Client: The target is a thioesterase domain-containing protein from the Terrabacteria group: MKGRETFVDISSAEIVEQINTTREGSVWEILDIKLLSAEKDRVVATMPIGPNHRQQVGYLHGGISVVLAESLASLGTVLNIDASRQMAFGLEINANHLRPKREGQLTGVATPIHRGRTTHVWEIKISDENDKLVCVSRCTVAVVDRPPDNGNPFEKKLPSFG

The starting minibinder is: DDEALEEALEEALEEFEAAAEAAARGDMSPEEFEVFRSLFDRFLALFRAGPDDEGSDTYSKLVFLMQLQVGQAQYRLRRRLAQ

Modelled complex:
Amino acid sequence: MKGRETFVDISSAEIVEQINTTREGSVWEILDIKLLSAEKDRVVATMPIGPNHRQQVGYLHGGISVVLAESLASLGTVLNIDASRQMAFGLEINANHLRPKREGQLTGVATPIHRGRTTHVWEIKISDENDKLVCVSRCTVAVVDRPPDNGNPFEKKLPSFG
Amino acid sequence: DDEALEEALEEALEEFEAAAEAAARGDMSPEEFEVFRSLFDRFLALFRAGPDDEGSDTYSKLVFLMQLQVGQAQYRLRRRLAQ
């Protein structure tokens, strides 16, 4: 029933639910990143500041903010390409860390600067629980063609048991 | 023809969704995982065999979500085998 003529639009809420329930074994689980919204022009997630987020002196590690930023830019890019034919890979990220934090919760918001044929550029603003800017980042994501299939995948991937 | 392709896509999606429910329980054997991954590969191959101008945003999102499920199943399997 999910053929091309009968496909139902997949809402932001459905994407959010699926991503938040498939975090196991990923940095999203380890850092407790939770997706709030997944729109083509705006991706939003939260991340708490706890032991896994702090550097040795007890402040939020700036690189952990960068993990959040790149995660949102990568997801935003995937939402804007044809995932059956294309893939997305981070190419460059930069960040300015504007406020030290020891605790609390971060909210990251990614919006597109450029959505080209081979590159997407995102701006990510990360704010704390009081809406104070903690980090601003720009991330370039490369869009490449997915390798073509080499014949019937079932014949190649279904070994005989016997 | 187009109707046969659409029926094959619907069937492949239904098979994938059923296997995904089993995968969510987290106890797939290596053989069951290979079947599960091949259901995704078949769905993708069937879709790409159709007209290039029929790709939709909904379909792209579906493929992405299917990939997430396969990836999680693979992680769980690797973790169990590493025990």
């Amino acid at each position: 029933m999910k053929g091309r003529e009968t496909f139902v639009d997949i809402s932001s809420a459905e994407i959010v639910e699926q991503i938040n329930t498939t975090r196991e074994g990923s940095v999203w689980e380890i850092l407790d990143i939770k997706l709030l919204s997944a729109e083509k022009d705006r991706v939003v997630a939260t991340m708490p500041i706890g032991p896994n987020h702090r550097q040795q002196v007890g402040y939020l590690h700036g690189g952990i903010s960068v993990v959040l930023a790149e995660s949102l830019a990568s997801l935003g890019t995937v939402l804007n390409i044809d995932a059956s034919r294309q893939m997305a890979f981070g190419l460059e990220i930069n960040a300015n860390h504007l406020r030290p934090k020891r605790e609390g919760q971060l909210t990251g918001v990614a919006t597109p600067i450029h959505r080209g044929r081979t590159t997407h550029v995102w701006e990510i603003k990360i704010s704390d629980e009081n809406d104070k800017l903690v980090c601003v980042s720009r991330c370039t994501v490369a869009v490449v063609d997915r390798p073509p299939d080499n014949g019937n995948p079932f014949e190649k991937k279904l070994p005989s048991f016997g | 023809d187009d109707e046969a392709l659409e029926e094959a896509l619907e069937e492949a999606l239904e098979e994938f969704e059923a296997a995904a429910e089993a995968a969510a329980r987290g106890d797939m054997s290596p053989e069951e995982f290979e079947v599960f991954r091949s259901l995704f590969d078949r769905f993708l191959a069937l879709f790409r065999a159709g007209p290039d101008d029929e790709g939709s945003d909904t379909y792209s999102k579906l493929v992405f979500l299917m990939q997430l499920q396969v990836g999680q199943a693979q992680y769980r399997l690797r973790r169990r085998l590493a025990q």

Where does it sit?

Consultant: Its third helix lies across the target's hydrophobic Phe7, Ile10, Ile19, Leu75 and Val78 and reaches Glu24, while its second helix meets the target loop around Ser84 and Arg85. All structures and outcomes here are model predictions, untested by experiment.

Client: Take binder mutations Glu54Leu, Tyr59Lys and Ser60Thr. Glu54 has no stable contact, Tyr59 rests on target Phe7, and Ser60 hydrogen-bonds to the target backbone at Ile81 and Ala83.

Consultant: Predicted affinity is lower, so the starting design remains the parent. Leu54 reaches Phe7 and Thr60 keeps the hydrogen bonds, but Lys59 trades aromatic packing for a probably repulsive position near target Arg85.

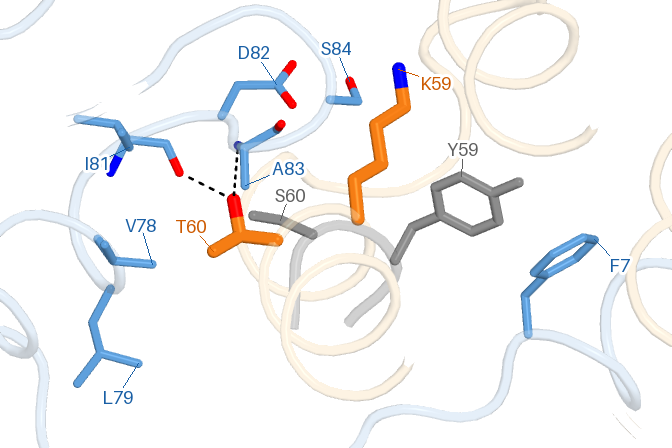
Ser60Thr and Tyr59Lys near target Phe7, Ile81 and Ala83, with old side chains gray, new ones orange and target residues blue. Dashes in these pictures mark polar contacts in a single prediction; the text follows the consensus of the predictions, so the two can differ.

Client: What about Ala45Gly, Asp57Asn and Arg79Met? Ala45 touches target Pro153, while Asp57 and Arg79 form salt bridges with target Lys40 and Glu24.

Consultant: These are predicted to be very damaging, leaving no reliable binding position. Neutralizing both bridges could be responsible, as could glycine loosening the helix.

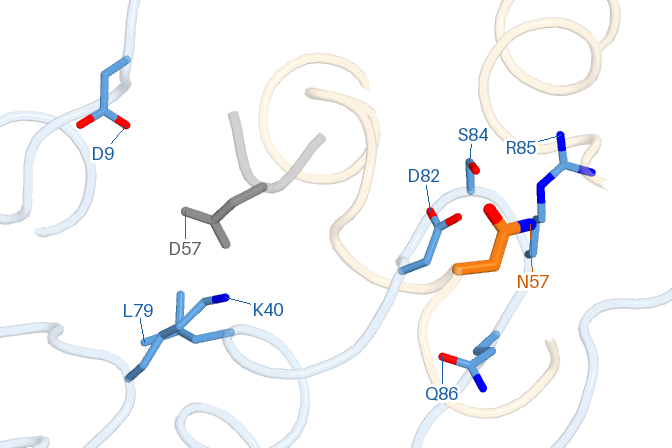
Asp57Asn, overlaid on the parent's pose, near target Lys40.

Client: And Glu31Tyr, Lys61Ala and Gln67Asn? Glu31 touches target Phe161, Lys61 lies on target Ile10 and Ile15 and bonds to Ile10's backbone, and Gln67 hydrogen-bonds to target Arg146.

Consultant: The modelled interface deteriorates sharply, and placement becomes uncertain. The shorter side chains at 61 and 67 may fall short of their partners.

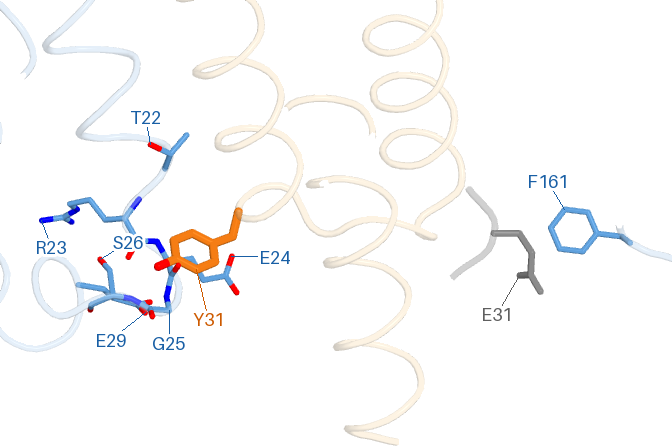
Glu31Tyr, overlaid on the parent's pose, near target Phe161.

Client: Consider Leu9Arg, Leu44Gln and Phe64Pro. Leu9 grazes target Arg4, Leu44 meets target Ser84, and Phe64 nestles among target Ile19, Leu75 and Val78.

Consultant: This mutant is predicted to be severely harmful, with no dependable pose. Proline is my suspect, since it removes the ring and tends to break helices.

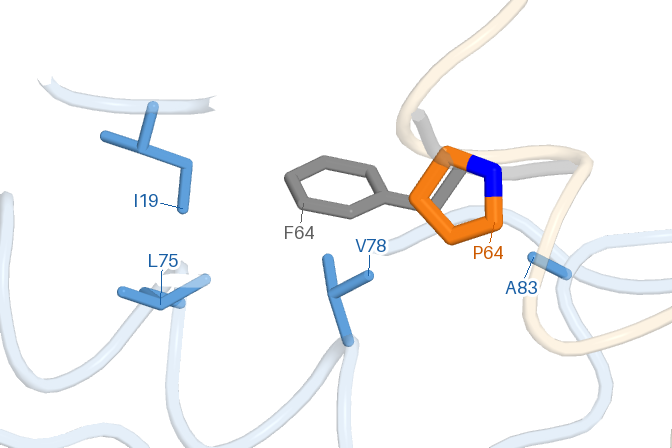
Phe64Pro, overlaid on the parent's pose, by target Ile19, Leu75 and Val78.

Client: How about Leu13Arg, Ser38Leu and Ser60Arg? Only Ser60 has steady contacts, at the target's Ile81–Ala83 loop.

Consultant: Predicted affinity is much lower. The binder shifts, Arg13 reaches target Phe7, and Arg60 pairs with target Asp82, but position 60 loses its backbone bonds. Arginine may be too long there.

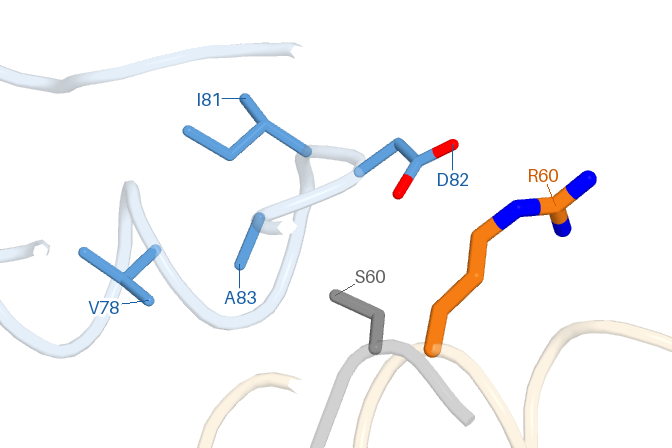
Ser60Arg beside target Ile81, Asp82 and Ala83.

Client: Suppose we make Phe43Leu, Phe47Val and Val63His. On the target, Phe43 touches Phe7, Phe47 touches Arg4 and Ser84, and Val63 touches Ala83 and Ser84.

Consultant: They are predicted to be tolerated, without gain, so the parent stays. Positions 43 and 47 lose contact, while His63 retains Ser84. In the shifted pose, binder Leu5, Leu9 and Pro51 meet Phe7, perhaps compensating.

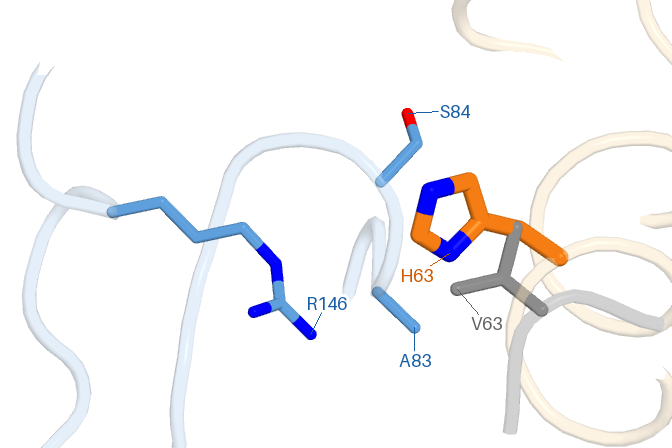
Val63His near target Ala83 and Ser84.

Client: What of Arg42Ile, Arg48Tyr and Pro51Glu? Arg42 and Pro51 only brush the target. Arg48 touches target Ser84 and bonds to target Pro147's backbone, close to the positive Arg85 and Arg146.

Consultant: The modelled interface deteriorates badly. The binder moves, none of the new residues holds a contact, and binder Asp52 loses its bridge to Arg85. Removing like charge is apparently insufficient.

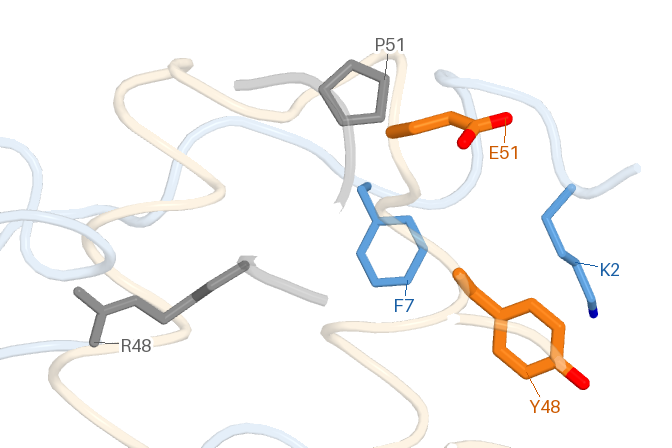
Arg48Tyr and Pro51Glu, with the old binder overlaid on the new pose, and target Lys2 and Phe7.

Client: And Glu31Asp with Phe64Asn? These touch target Phe161 and the Ile19 patch, respectively.

Consultant: The pair is predicted to be highly damaging, with no trustworthy placement. Small, polar asparagine probably suits that greasy patch poorly.

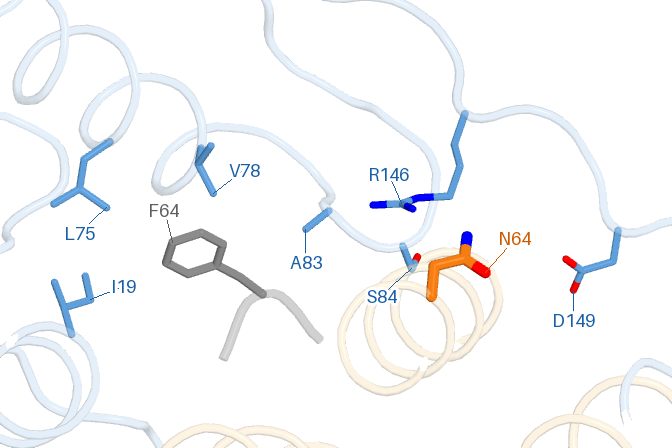
Phe64Asn, overlaid on the parent's pose, by target Ile19, Leu75 and Val78.

Client: Take Leu44Arg and Arg48Ala. Both original residues touch target Ser84, with Arg48 near the target's arginines.

Consultant: This is predicted to be advantageous and becomes the parent. The binder shifts, and Arg44 bonds to Ser84's backbone and lies against target Arg146 despite their like charges. The backbones of binder Ala48 and Gly50 bond to target Arg85. A small residue at 48 may allow that approach, though the mutations' effects can't be separated.

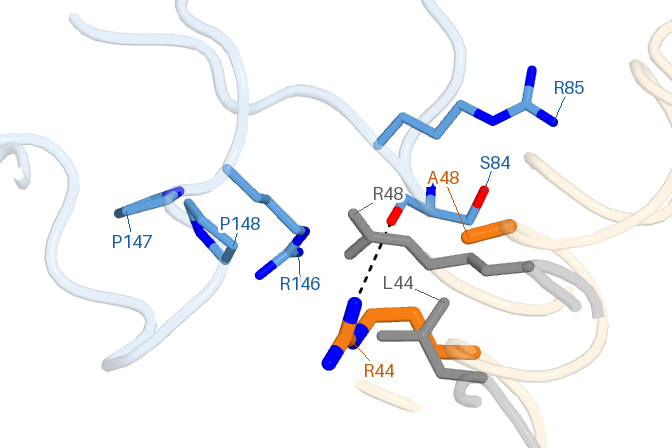
Leu44Arg and Arg48Ala near target Ser84, Arg85 and Arg146.

Client: On that parent, what about Pro51Ser, Gln72Val and Arg76Lys? Pro51 lacks steady contact, Gln72 touches target Thr22 and bonds to target Glu24's backbone, and Arg76 salt-bridges Glu24.

Consultant: Predicted affinity falls steeply, and the pose is unresolved. Valine's side chain cannot supply Gln72's hydrogen bond, a plausible cause.

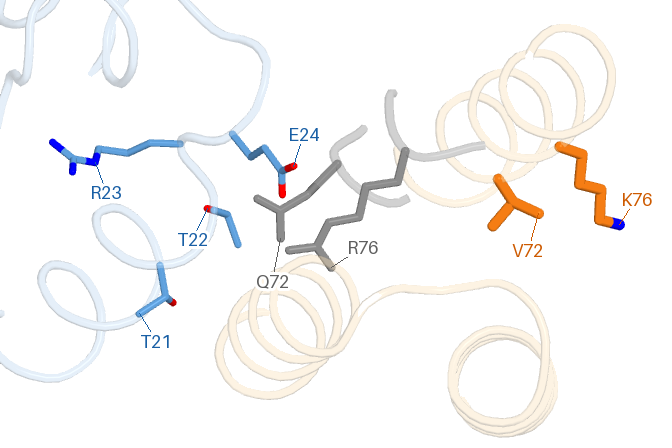
Gln72Val and Arg76Lys, overlaid on the parent's pose, near target Thr22 and Glu24.

Client: And Ala48Trp, Ser60Tyr and Phe64Tyr? Ala48 and Ser60 bond to the target's Ile81–Arg85 loop, and Phe64 covers the Ile19 patch.

Consultant: They are predicted to be very harmful. All three rings touch the target, but the binder shifts, positions 44, 48, 50 and 60 lose their loop hydrogen bonds, and Tyr64 leaves Ile19. Bulk probably crowds the loop.

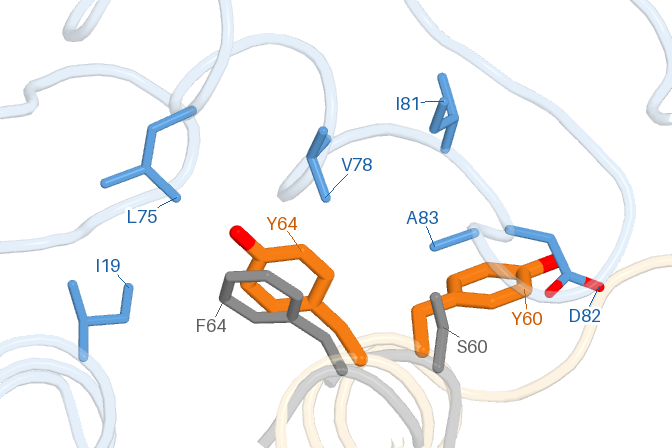
Ser60Tyr and Phe64Tyr near target Val78, Ile81 and Asp82.

Client: How do Asp57Glu and Leu62Lys fare? Asp57 pairs with target Lys40 near target Asp9, and Leu62 rests on target Ile10.

Consultant: The modelled interface deteriorates greatly, with no convincing pose. Glu57 preserves the charge, so lysine at a hydrophobic contact seems the likelier culprit.

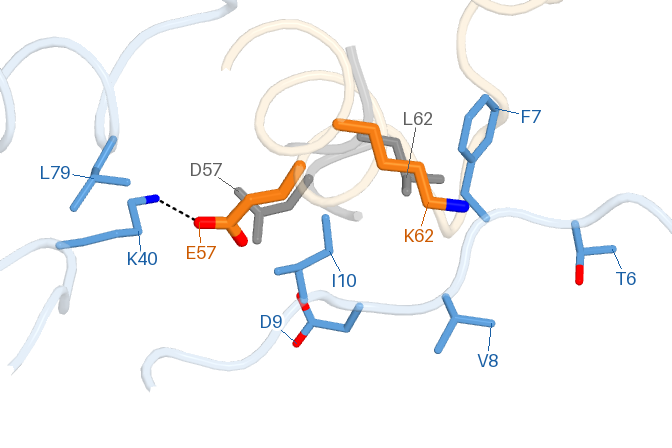
Asp57Glu and Leu62Lys near target Ile10 and Lys40.

Client: What if Leu62Lys, at that Ile10 contact, accompanies Asp41Glu? Asp41 has no steady partner.

Consultant: Predicted affinity is far lower. Lys62 still touches Ile10 and Glu41 skims target Leu158, but the binder shifts and its Arg44 loses target Ser84. The contacts don't show why.

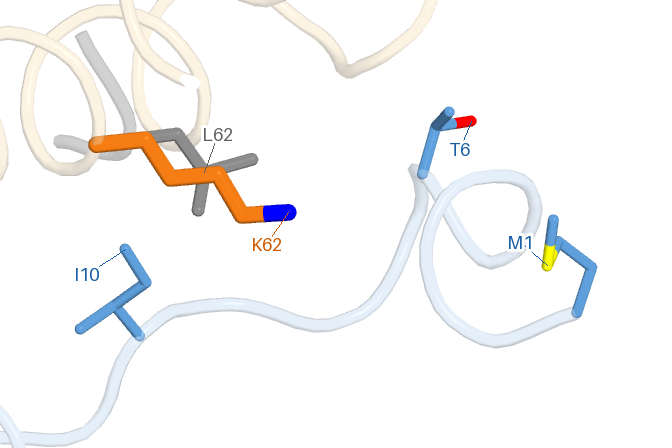
Leu62Lys near target Thr6 and Ile10.

Client: Consider Leu13Ile, Leu62Ser and Leu68Ala. Leu13 makes no lasting contact, while Leu62 and Leu68 cover target Ile10 and Ile19.

Consultant: This is predicted to be severely damaging, and placement is unreliable. Shrinking two leucines probably sacrifices too much hydrophobic contact.

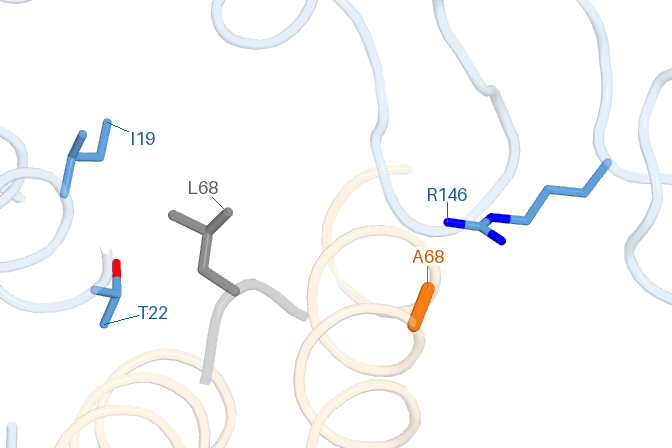
Leu68Ala, overlaid on the parent's pose, near target Ile19.

Client: And Asp41Glu, Phe47Ala and Arg76Lys? Asp41 lacks a partner, Phe47 touches target Ser84, and Arg76 bridges to target Glu24.

Consultant: The modelled interface improves, making this the parent. Glu41 has no steady contact, and Ala47 and Lys76 only graze the target. With the binder shifted, its Ser60 meets target Asp82 and its Gln72 gains a bond to target Thr22's backbone. Less bulk may allow better seating, but no single mutation can be credited.

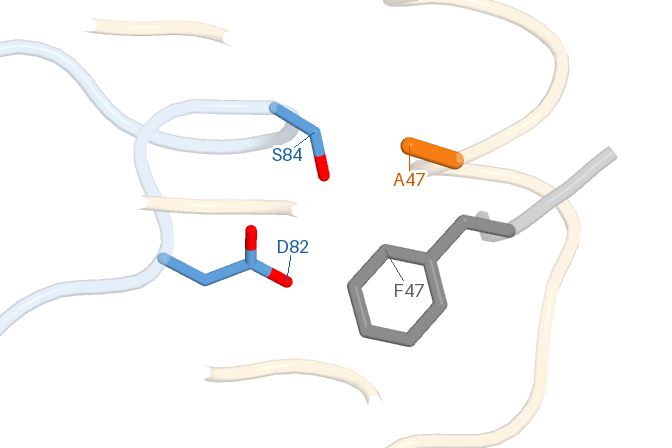
Phe47Ala near target Asp82 and Ser84.

Client: What about Leu62Lys with Gln72Val? Leu62 touches target Ile10, and Gln72 bonds to the target backbone at Thr22 and Glu24.

Consultant: They are predicted to be very harmful, leaving no credible pose. Every mutant changing either position fares badly. Since Asp41Glu and Arg76Lys are in the parent, Leu62Lys and Gln72Val look more responsible for the earlier losses.

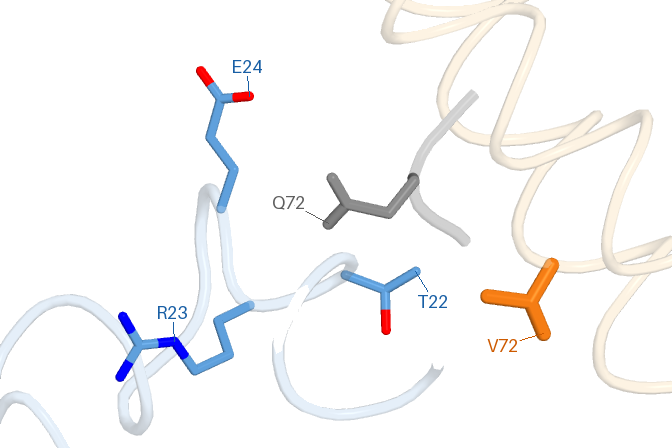
Gln72Val, overlaid on the parent's pose, near target Thr22 and Glu24.

Client: Which design is best overall?

Consultant: The one carrying Asp41Glu, Leu44Arg, Phe47Ala, Arg48Ala and Arg76Lys, with a confidently modelled interface and predicted affinity far above the start: DDEALEEALEEALEEFEAAAEAAARGDMSPEEFEVFRSLFERFRALAAAGPDDEGSDTYSKLVFLMQLQVGQAQYKLRRRLAQ

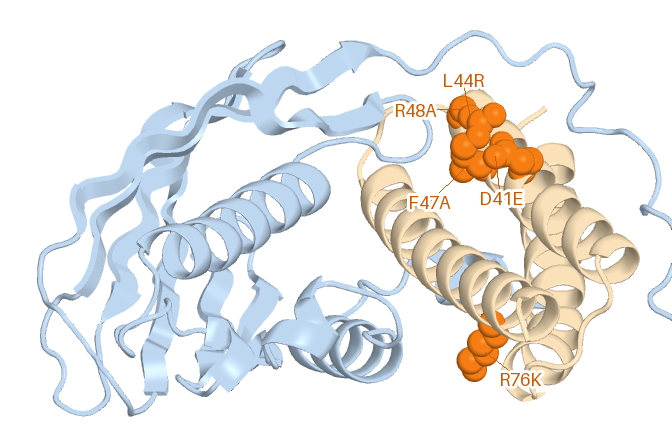
The final complex, with the target pale blue, the binder pale orange and mutated side chains as orange spheres.

Client: So what does this target want?

Consultant: The predictions favor hydrophobic binder residues Leu62, Phe64 and Leu68 against target Ile10, Ile19, Leu75 and Val78, with Tyr59 on target Phe7. They favor small residues at binder positions 47, 48 and 60 beside the target's Ile81–Arg85 loop, and hydrogen bonds to the target backbone from Arg44, Ser60, Lys61 and Gln72. The best design also keeps salt bridges from Asp57 to target Lys40 and Arg79 to target Glu24, whereas Arg76's appears dispensable. Because the mutations come in groups, these assignments are inferences. The predictions disfavor polar or charged replacements at 62 and 64, proline in the third helix, bulky rings at 48 and 60, and valine at 72.